Researcher: The target is the HTH luxR-type domain of the uncharacterized protein YjjQ from Escherichia coli O157:H7.

Target sequence: FSYRSVILTLSERKVLRLLGKGWGINQIASLLKKSNKTISAQKNSAMRRLAIHSNAEMYAWINSAQ

Starting antibody Fv: VH: QVQLQQSGPRLVRPSQTLSLTCAISGDSVSKRFAAWSWIRQSPSRGLEWLGRTLYRSRWRNKYAVSVESRITVNPDTSRNQFTLQLNSVTPEDTALYYCARGVMTPIYLDRPQYWGQGTLVTVSS VL: QSALTQPASVSGSPGQSITISCTGTSSDIDKPGEIHWYQQHPDKAPKVLLYEDDERASGVSSRFSGSKSGNTASLTISGLQAEDQADYHCQSVGSDLYTVFGGGTKLTVL

Predicted structure:
């Protein structure tokens, strides 16, 4: 089973789901007991793996993935 | 509304092949992000995931290690259904078999949303 | 053989809170994957209660909540009611997309 999204980590998947629900970085960080820097890094890593270049593109992609 | 209707034999002899069918209505078996699974349940083992098929550019299968050498899950787009084939059955394969439709996307992992009605299959002489 | 351990049974009285655990075994020492929880009444198919560790499925009472810490996920039912008497199953889906169920827990409401 190998489409590109399979390589996302569980943490990266969780961060994208929460962003798609409208949570901000600091809210996600508080929920997951991580730093804002860590959550931002996971978001950026996921975007890079998906070849997504802007927040607008990211939210469009998340909405289409539901 | 997606509905899953199961069919197949209720008695199978040891060493034969168990074949079950899950007919789908309200959605296509090739629907984007849909994952089609077989799960069985017995008093001794509880719920046991057997395997899954889904369409992503091509049909892609994943099977539980415990049955990997004996199982095939096949989609059938012309009949809008998917099947379970389990070879070389023994009485240990006696169980209530369910088909299920779940969601598997880049950010959601395979969680069954719709379940068939269940088919009790007995393997005995 | 299940890689997830659940207690075989749990009991509680109406109005109490109870917790059902779901723990990865020593042969699976990594943290469990994402956890889904199912409720199953007699002679019925399992029904999704919680998915993704703590998200309630549509129509599920807020009396049901989930959490995960380290290698153990927990389902908590507060304000226990007679209709909560059922079997409860956890399911783990890992990043490798393999899926496994726990052994199941029978909840008895006294």
């Amino acid at each position: 089973f190998s489409y590109r999204s399979v390589i996302l980590t569980l943490s990266e998947r969780k961060v994208l789901r929460l962003l798609g629900k409208g949570w901000g970085i600091n809210q996600i960080a508080s929920l997951l007991k991580k730093s804002n820097k860590t959550i931002s890094a996971q978001k950026n890593s996921a975007m890079r793996r998906l070849a997504i270049h802007s927040n607008a593109e990211m939210y469009a992609w998340i909405n289409s993935a539901q | 509304q997606v509905q899953l209707q199961q069919s197949g034999p209720r008695l199978v002899r040891p060493s034969q092949t168990l074949s079950l069918t899950c007919a789908i209505s309200g959605d296509s078996v090739s629907k984007r992000f849909a994952a089609w699974s077989w799960i069985r349940q017995s008093p001794s083992r509880g719920l046991e995931w057997l395997g899954r098929t889904l369409y992503r550019s091509r049909w892609r299968n994943k099977y539980a290690v415990s049955v990997e050498s004996r199982i095939t899950v096949n989609p059938d787009t012309s009949r809008n259904q998917f099947t379970l084939q389990l070879n070389s059955v023994t009485p240990e394969d006696t169980a209530l078999y369910y088909c299920a439709r779940g969601v598997m996307t880049p950010i959601y992992l395979d969680r069954p949303q719709y379940w068939g009605q269940g088919t009790l299959v007995t393997v005995s002489s | 053989q299940s890689a997830l351990t659940q207690p075989a049974s749990v009991s509680g009285s109406p109005g109490q809170s109870i917790t059902i655990s779901c723990t990865g075994t020593s042969s699976d020492i990594d943290k469990p994957g994402e956890i889904h929880w199912y409720q199953q009444h007699p002679d019925k198919a399992p029904k999704v209660l919680l998915y993704e560790d703590d998200e309630r499925a549509s129509g599920v009472s807020s009396r049901f909540s989930g959490s995960k810490s380290g290698n153990t996920a927990s389902l908590t039912i507060s304000g226990l009611q007679a209709e909560d008497q059922a079997d409860y199953h956890c399911q783990s889906v890992g990043s490798d997309l393999y899926t496994v169920f726990g052994g199941g827990t029978k909840l008895t409401v006294l």

Modeller: All structures and outcomes here are computed predictions, not measurements.

Researcher: Numbering each chain sequentially, is it gain, loss or no change from heavy-chain T105N?

Modeller: A predicted gain, and this becomes the baseline. In CDR-H3, threonine and asparagine both hydrogen-bond to the backbone of target Ala65, but the pose shifts. Heavy-chain Arg32 now hydrogen-bonds to target Ser64, and heavy-chain Phe33 reaches target Trp61 and Ser64. That may outweigh losing the backbone hydrogen bond from heavy-chain Pro106 to target Arg13 and the salt bridge from light-chain Glu52 to target Arg17.

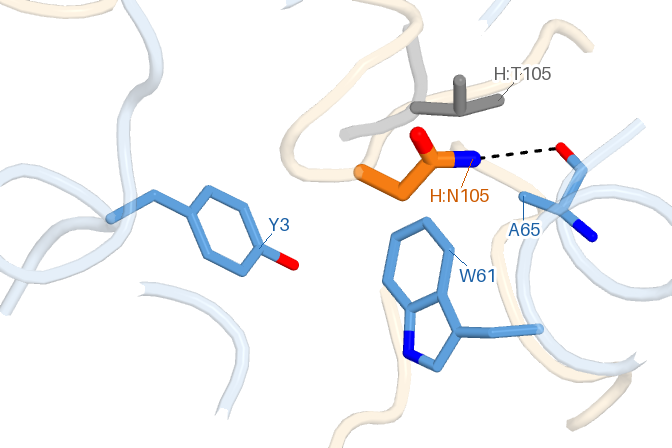
Heavy-chain T105N, with the old side chain gray, the new one orange, and target Tyr3, Trp61 and Ala65 blue. Only one of the repeated predictions is pictured each time, with dashes for its possible hydrogen bonds; some don't hold up in repeat predictions, and the text doesn't count them.

Researcher: What's the effect of light-chain E52Y on binding?

Modeller: Negative, as predicted by the modelling, so glutamate stays. Either CDR-L2 residue rests against target Arg17, but with tyrosine, heavy-chain hydrogen bonds to target Arg17, Ser64 and Ala65 disappear. The bulky ring may nudge the heavy chain out of position.

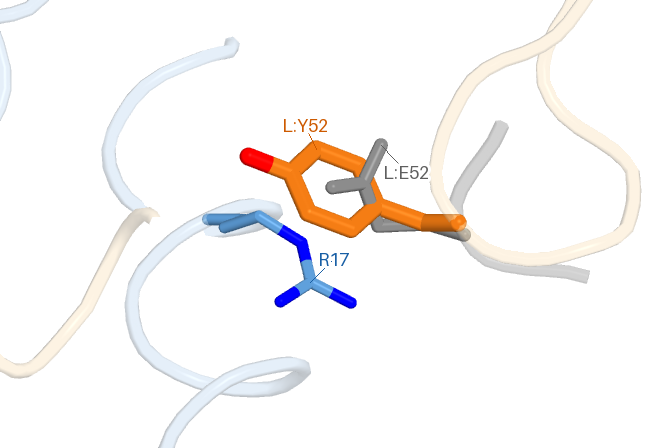
Light-chain E52Y beside target Arg17.

Researcher: What would you expect from heavy-chain F33Y?

Modeller: Expect weaker binding, likely, so phenylalanine stays. Its CDR-H1 ring lies against target Trp61, Ser64 and Ala65. Tyrosine adds a hydrogen bond to Trp61 but leaves Ala65. Light-chain Glu52 regains its salt bridge, while heavy-chain Arg32 and Tyr108 lose target Ser64 and Gln66, respectively. Accommodating the hydroxyl seems to cost more than it returns.

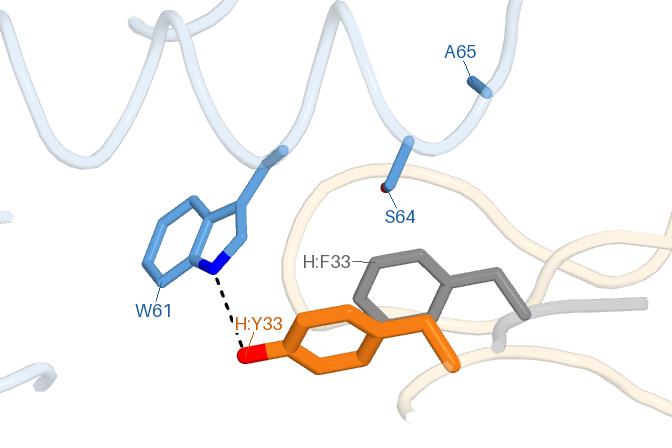
Heavy-chain F33Y with target Trp61, Ser64 and Ala65.

Researcher: Gain, loss or no change from heavy-chain L109E?

Modeller: A large predicted loss, and the baseline stands. This CDR-H3 leucine leans on target Arg13. Glutamate might look like a natural partner for arginine, but the variant has no reliable pose. The site may need nonpolar contact with the arginine's hydrocarbon stem.

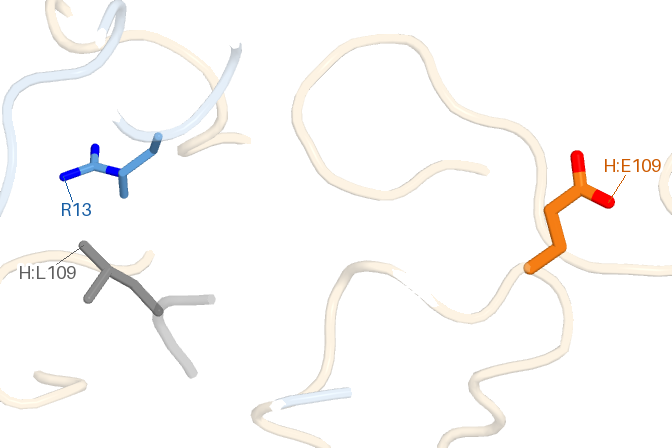
Heavy-chain L109E overlaid on the baseline pose, with target Arg13.

Researcher: How does light-chain D54G/L97Y affect binding?

Modeller: Negatively, and strongly so in the prediction, so neither is kept. Asp54 in CDR-L2 forms a salt bridge with target Lys14, and Leu97 in CDR-L3 touches target Tyr3. Neither replacement holds a steady contact. Heavy-chain Leu54 and Met104 also leave Tyr3, and light-chain Glu34 loses its salt bridge to target Arg13. The missing charge, the larger ring or both could be responsible.

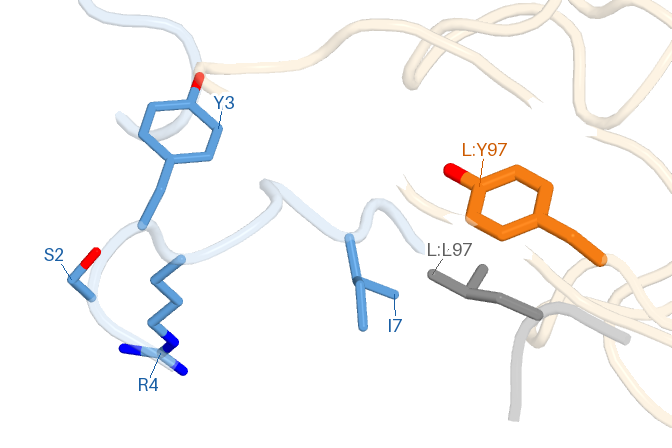
Light-chain L97Y with target Ser2, Tyr3, Arg4 and Ile7.

Researcher: What should I expect if heavy-chain R56G is applied?

Modeller: Expect much weaker binding, probably, so arginine remains. It sits in CDR-H2 against target Tyr3, and with glycine the antibody cannot be placed with confidence. The lost contact need not be the cause, since glycine also frees the backbone and may unsettle the loop.

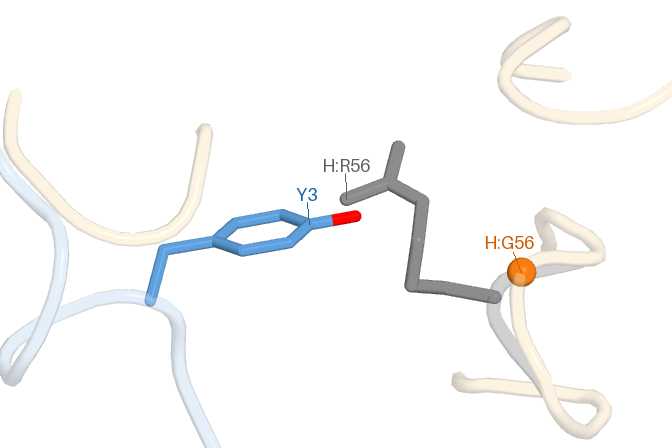
Heavy-chain R56G overlaid on the baseline pose, with target Tyr3.

Researcher: Gain, loss or no change from heavy-chain Y108R with light-chain P32E?

Modeller: A predicted gain, and both enter the baseline. In CDR-H3, Tyr108 touches target Arg17, Ala65 and Gln66, whereas arginine keeps only Arg17, despite their like charges. In CDR-L1, glutamate replaces a proline with no lasting contact. It touches target Thr9, hydrogen-bonds to the backbone of target Leu10, and holds target Arg13 through a salt bridge and a backbone hydrogen bond.

Elsewhere, light-chain Glu52 recovers its bridge to Arg17, heavy-chain Asn105 settles against Ala65, and heavy-chain Ile107 leaves target Ile62. An added acid plausibly suits this basic patch, but the variant doesn't separate the two changes.

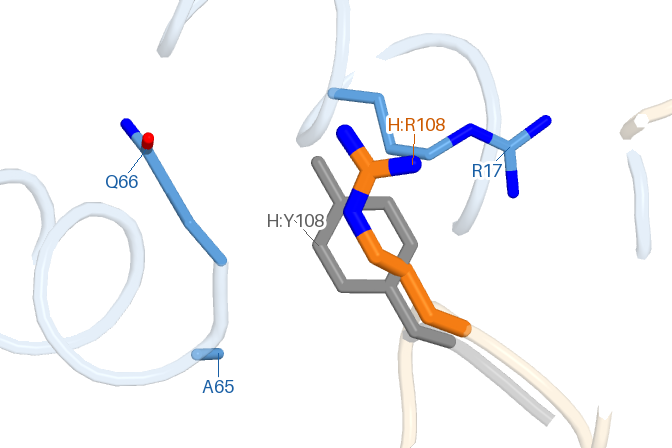
Heavy-chain Y108R with target Arg17, Ala65 and Gln66.

Researcher: What's the effect of heavy-chain I107L with light-chain G33Q?

Modeller: Neutral, by prediction, so the baseline is unchanged. In CDR-H3, leucine keeps isoleucine's contacts with target Leu16, Arg17, Trp61 and Ala65, including the backbone hydrogen bond to Arg17, and adds target Ile62. In CDR-L1, glycine grazes target Leu10 and Arg13, and glutamine only Leu10. Light-chain Glu32 loses its salt bridge and its hold on target Thr9 and Leu10, perhaps offsetting the extra packing.

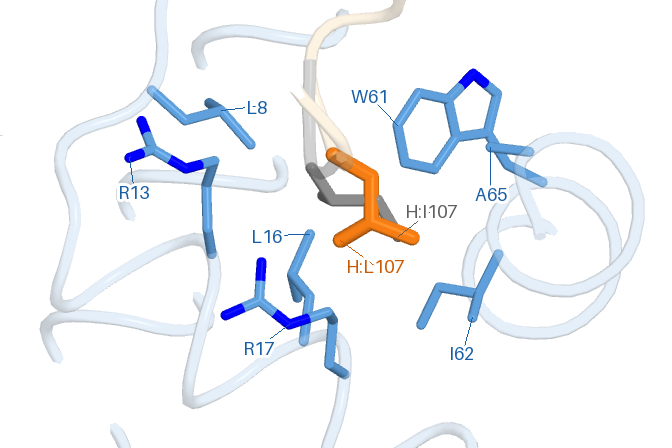
Heavy-chain I107L with target Leu16, Arg17, Trp61, Ile62 and Ala65.

Researcher: What would you expect from heavy-chain L54Q/I107L/P112L with light-chain G33Q?

Modeller: Expect stronger binding, probably, and all four carry forward. Heavy-chain Leu107 keeps isoleucine's contacts and adds target Arg13 and Ile62, while light-chain Gln33 just brushes target Leu10. Heavy-chain Arg32 loses its bond to target Ser64, and light-chain Glu32 leaves target Thr9 and Leu10.

Only heavy-chain L54Q in CDR-H2 and P112L in CDR-H3 distinguish this from the previous variant. Neither position steadily touches the target before or after, so they may act through loop shape, though the contacts don't settle it.

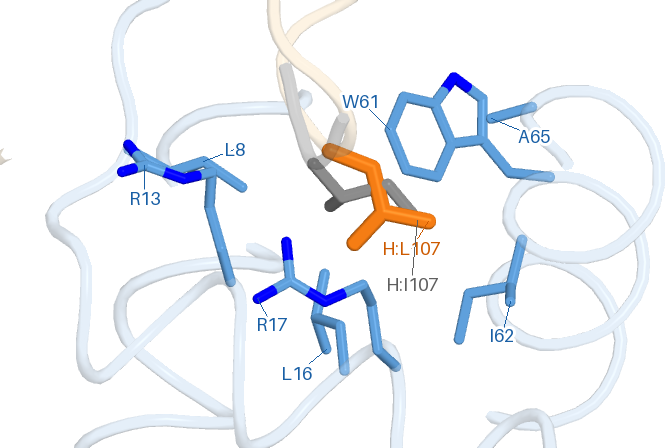
Heavy-chain I107L with target Arg13, Leu16, Arg17, Trp61 and Ile62.

Researcher: Gain, loss or no change from heavy-chain R56S with light-chain S95R?

Modeller: Essentially no predicted change, and neither is adopted. Heavy-chain Arg56 now rests on target Ser5, a contact serine gives up. Light-chain position 95, in CDR-L3, has no stable contact either way. Hydrogen bonds to target Ser64 and Leu10 return, while heavy-chain Leu109 leaves target Arg13. Tolerance of serine here suggests that glycine's problem is flexibility more than the missing arginine.

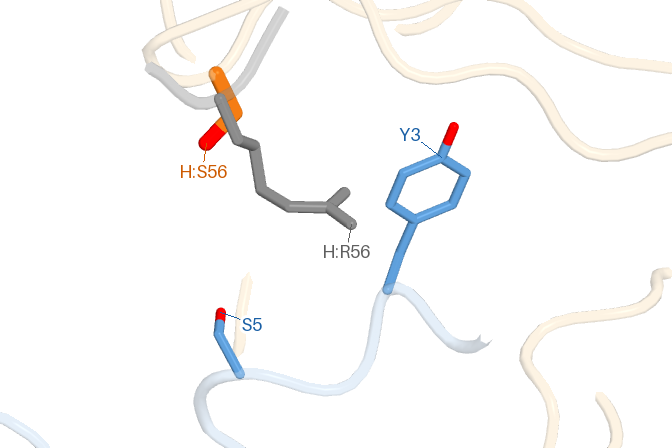
Heavy-chain R56S with target Tyr3 and Ser5.

Researcher: What does heavy-chain L107Q/L109E do to binding?

Modeller: The predicted effect is sharply negative, so both leucines stay. Heavy-chain Leu107 nestles among target helix residues including Leu16, Trp61 and Ile62, and heavy-chain Leu109 lies along target Arg13. The polar replacements give no dependable pose. Lost hydrophobic packing is a likely reason, but L109E is already damaging alone, so glutamine's share is unknown.

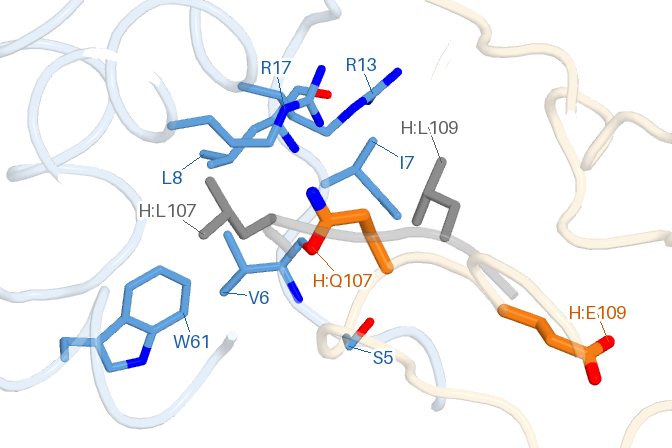
Heavy-chain L107Q/L109E overlaid on the baseline pose, with target Leu8, Arg13, Arg17 and Trp61.

Researcher: What would you expect if heavy-chain N105L is tested against the target?

Modeller: Expect far weaker binding, likely, so asparagine is retained. It touches target Ala65 and hydrogen-bonds to its backbone, while the leucine variant's placement is uncertain. Threonine and asparagine both offer that bond and a leucine side chain cannot, which suggests this position needs a polar group.

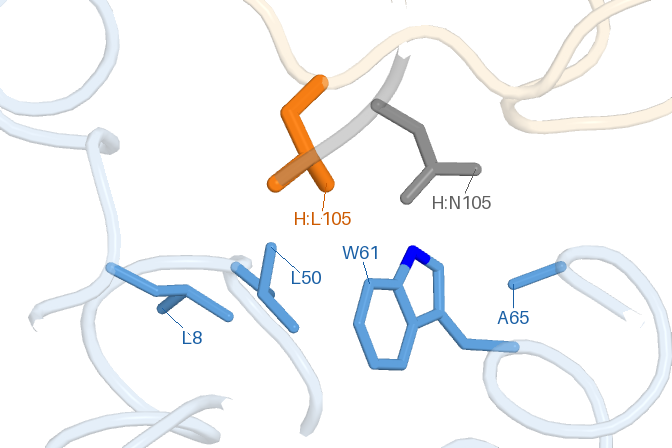
Heavy-chain N105L with target Leu8, Leu50, Trp61 and Ala65.

Researcher: Gain, loss or no change from heavy-chain P106L/R108F?

Modeller: A large computed loss, and both are dropped. In CDR-H3, Pro106 fits against target Val6, Leu8, Leu50 and Trp61. Leucine keeps Val6 and Leu50, adds target Ile7 and pairs backbones with Leu8, but leaves Trp61. Phenylalanine at 108 touches target Arg17, Ala65 and Gln66, without the hydrogen bond that arginine now makes to Gln66.

Heavy-chain Phe33 and Leu109 gain some packing, but heavy-chain Asn105 and Leu107 stop packing against Ala65, and Leu107 loses its backbone bond to Arg17. Removing the rigid proline may reshape the loop, although neither change is isolated.

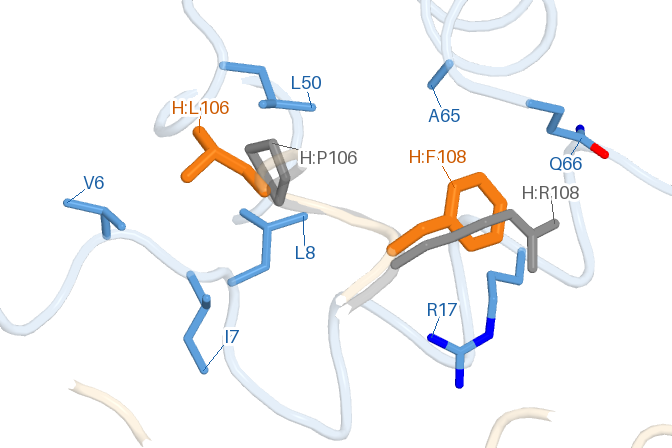
Heavy-chain P106L/R108F with target Val6, Ile7, Leu8, Arg17, Leu50, Ala65 and Gln66.

Researcher: What's the effect of heavy-chain R58V?

Modeller: Neutral in the prediction, so the baseline keeps arginine. This CDR-H2 residue touches target Tyr3, and valine makes no consistent contact. That interaction appears dispensable.

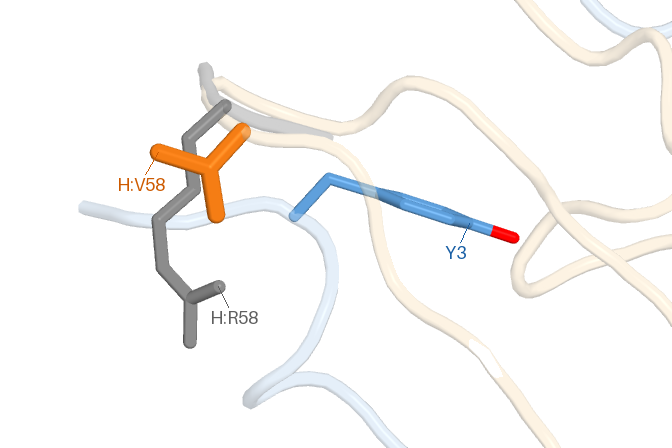
Heavy-chain R58V with target Tyr3.

Researcher: What would you expect from restoring tyrosine with heavy-chain R108Y?

Modeller: Expect roughly unchanged binding, so arginine stays. Tyrosine removes the like charge beside target Arg17 and reaches target Ala65, but gives up the hydrogen bond to target Gln66. Other contacts trade off too: heavy-chain Phe33 regains target Trp61, for example, while light-chain Glu52 loses its salt bridge. This hints that light-chain P32E drives the earlier paired gain, though the surrounding sequence now differs.

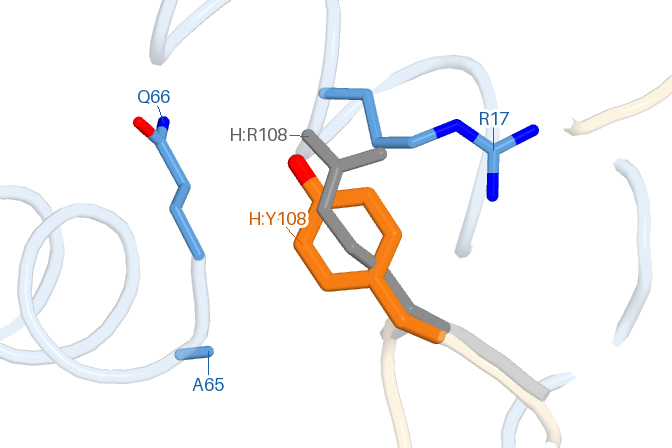
Heavy-chain R108Y with target Arg17, Ala65 and Gln66.

Researcher: Gain, loss or no change from heavy-chain L107E?

Modeller: A large predicted loss, so leucine remains. It contacts target Arg13 and Arg17, but also the nonpolar Leu16, Trp61, Ile62 and Ala65. With glutamate, no convincing pose emerges. Burying a charge there probably costs more than the nearby arginines can repay.

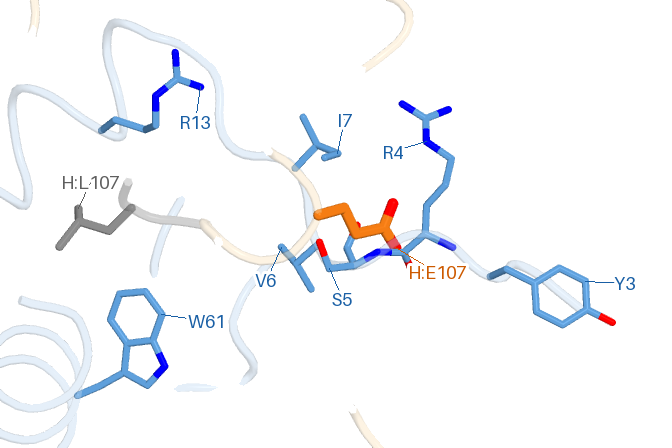
Heavy-chain L107E overlaid on the baseline pose, with target Tyr3, Val6, Arg13 and Trp61.

Researcher: Which design is best overall?

Modeller: The one carrying heavy-chain L54Q/T105N/I107L/Y108R/P112L and light-chain P32E/G33Q. Its predicted binding is far better than the starting antibody's, and its interface is modelled with confidence.

Final sequence: VH: QVQLQQSGPRLVRPSQTLSLTCAISGDSVSKRFAAWSWIRQSPSRGLEWLGRTQYRSRWRNKYAVSVESRITVNPDTSRNQFTLQLNSVTPEDTALYYCARGVMNPLRLDRLQYWGQGTLVTVSS VL: QSALTQPASVSGSPGQSITISCTGTSSDIDKEQEIHWYQQHPDKAPKVLLYEDDERASGVSSRFSGSKSGNTASLTISGLQAEDQADYHCQSVGSDLYTVFGGGTKLTVL

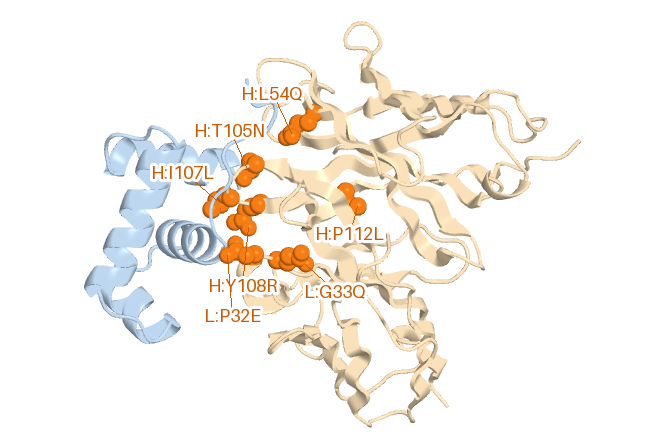
The whole final complex, with the target pale blue, the antibody pale orange and side chains that differ from the start as orange spheres.

Researcher: What does this target want from a binder?

Modeller: The predictions favor a hydrophobic CDR-H3 core with a polar anchor. On the heavy chain, that means proline at 106 against target Val6, Leu8, Leu50 and Trp61, leucine or isoleucine at 107 against target Leu16, Arg17 and Trp61, and leucine at 109 along target Arg13. Heavy-chain position 105 suits a small hydrogen-bonding residue, preferably asparagine, for the backbone of target Ala65, with heavy-chain Phe33 alongside.

Around that core, they favor light-chain acids facing the target's basic residues: Glu34 with target Arg13 and Arg17, Glu52 with Arg17, and Glu55 with target Lys21. Heavy-chain positions 58 and 108 appear more forgiving.

They disfavor glutamate at heavy-chain 107 or 109, even with target arginines nearby, along with heavy-chain Leu105, Gly56 and Tyr33, and light-chain Tyr52. Heavy-chain P106L/R108F and light-chain D54G/L97Y are also combinations to avoid.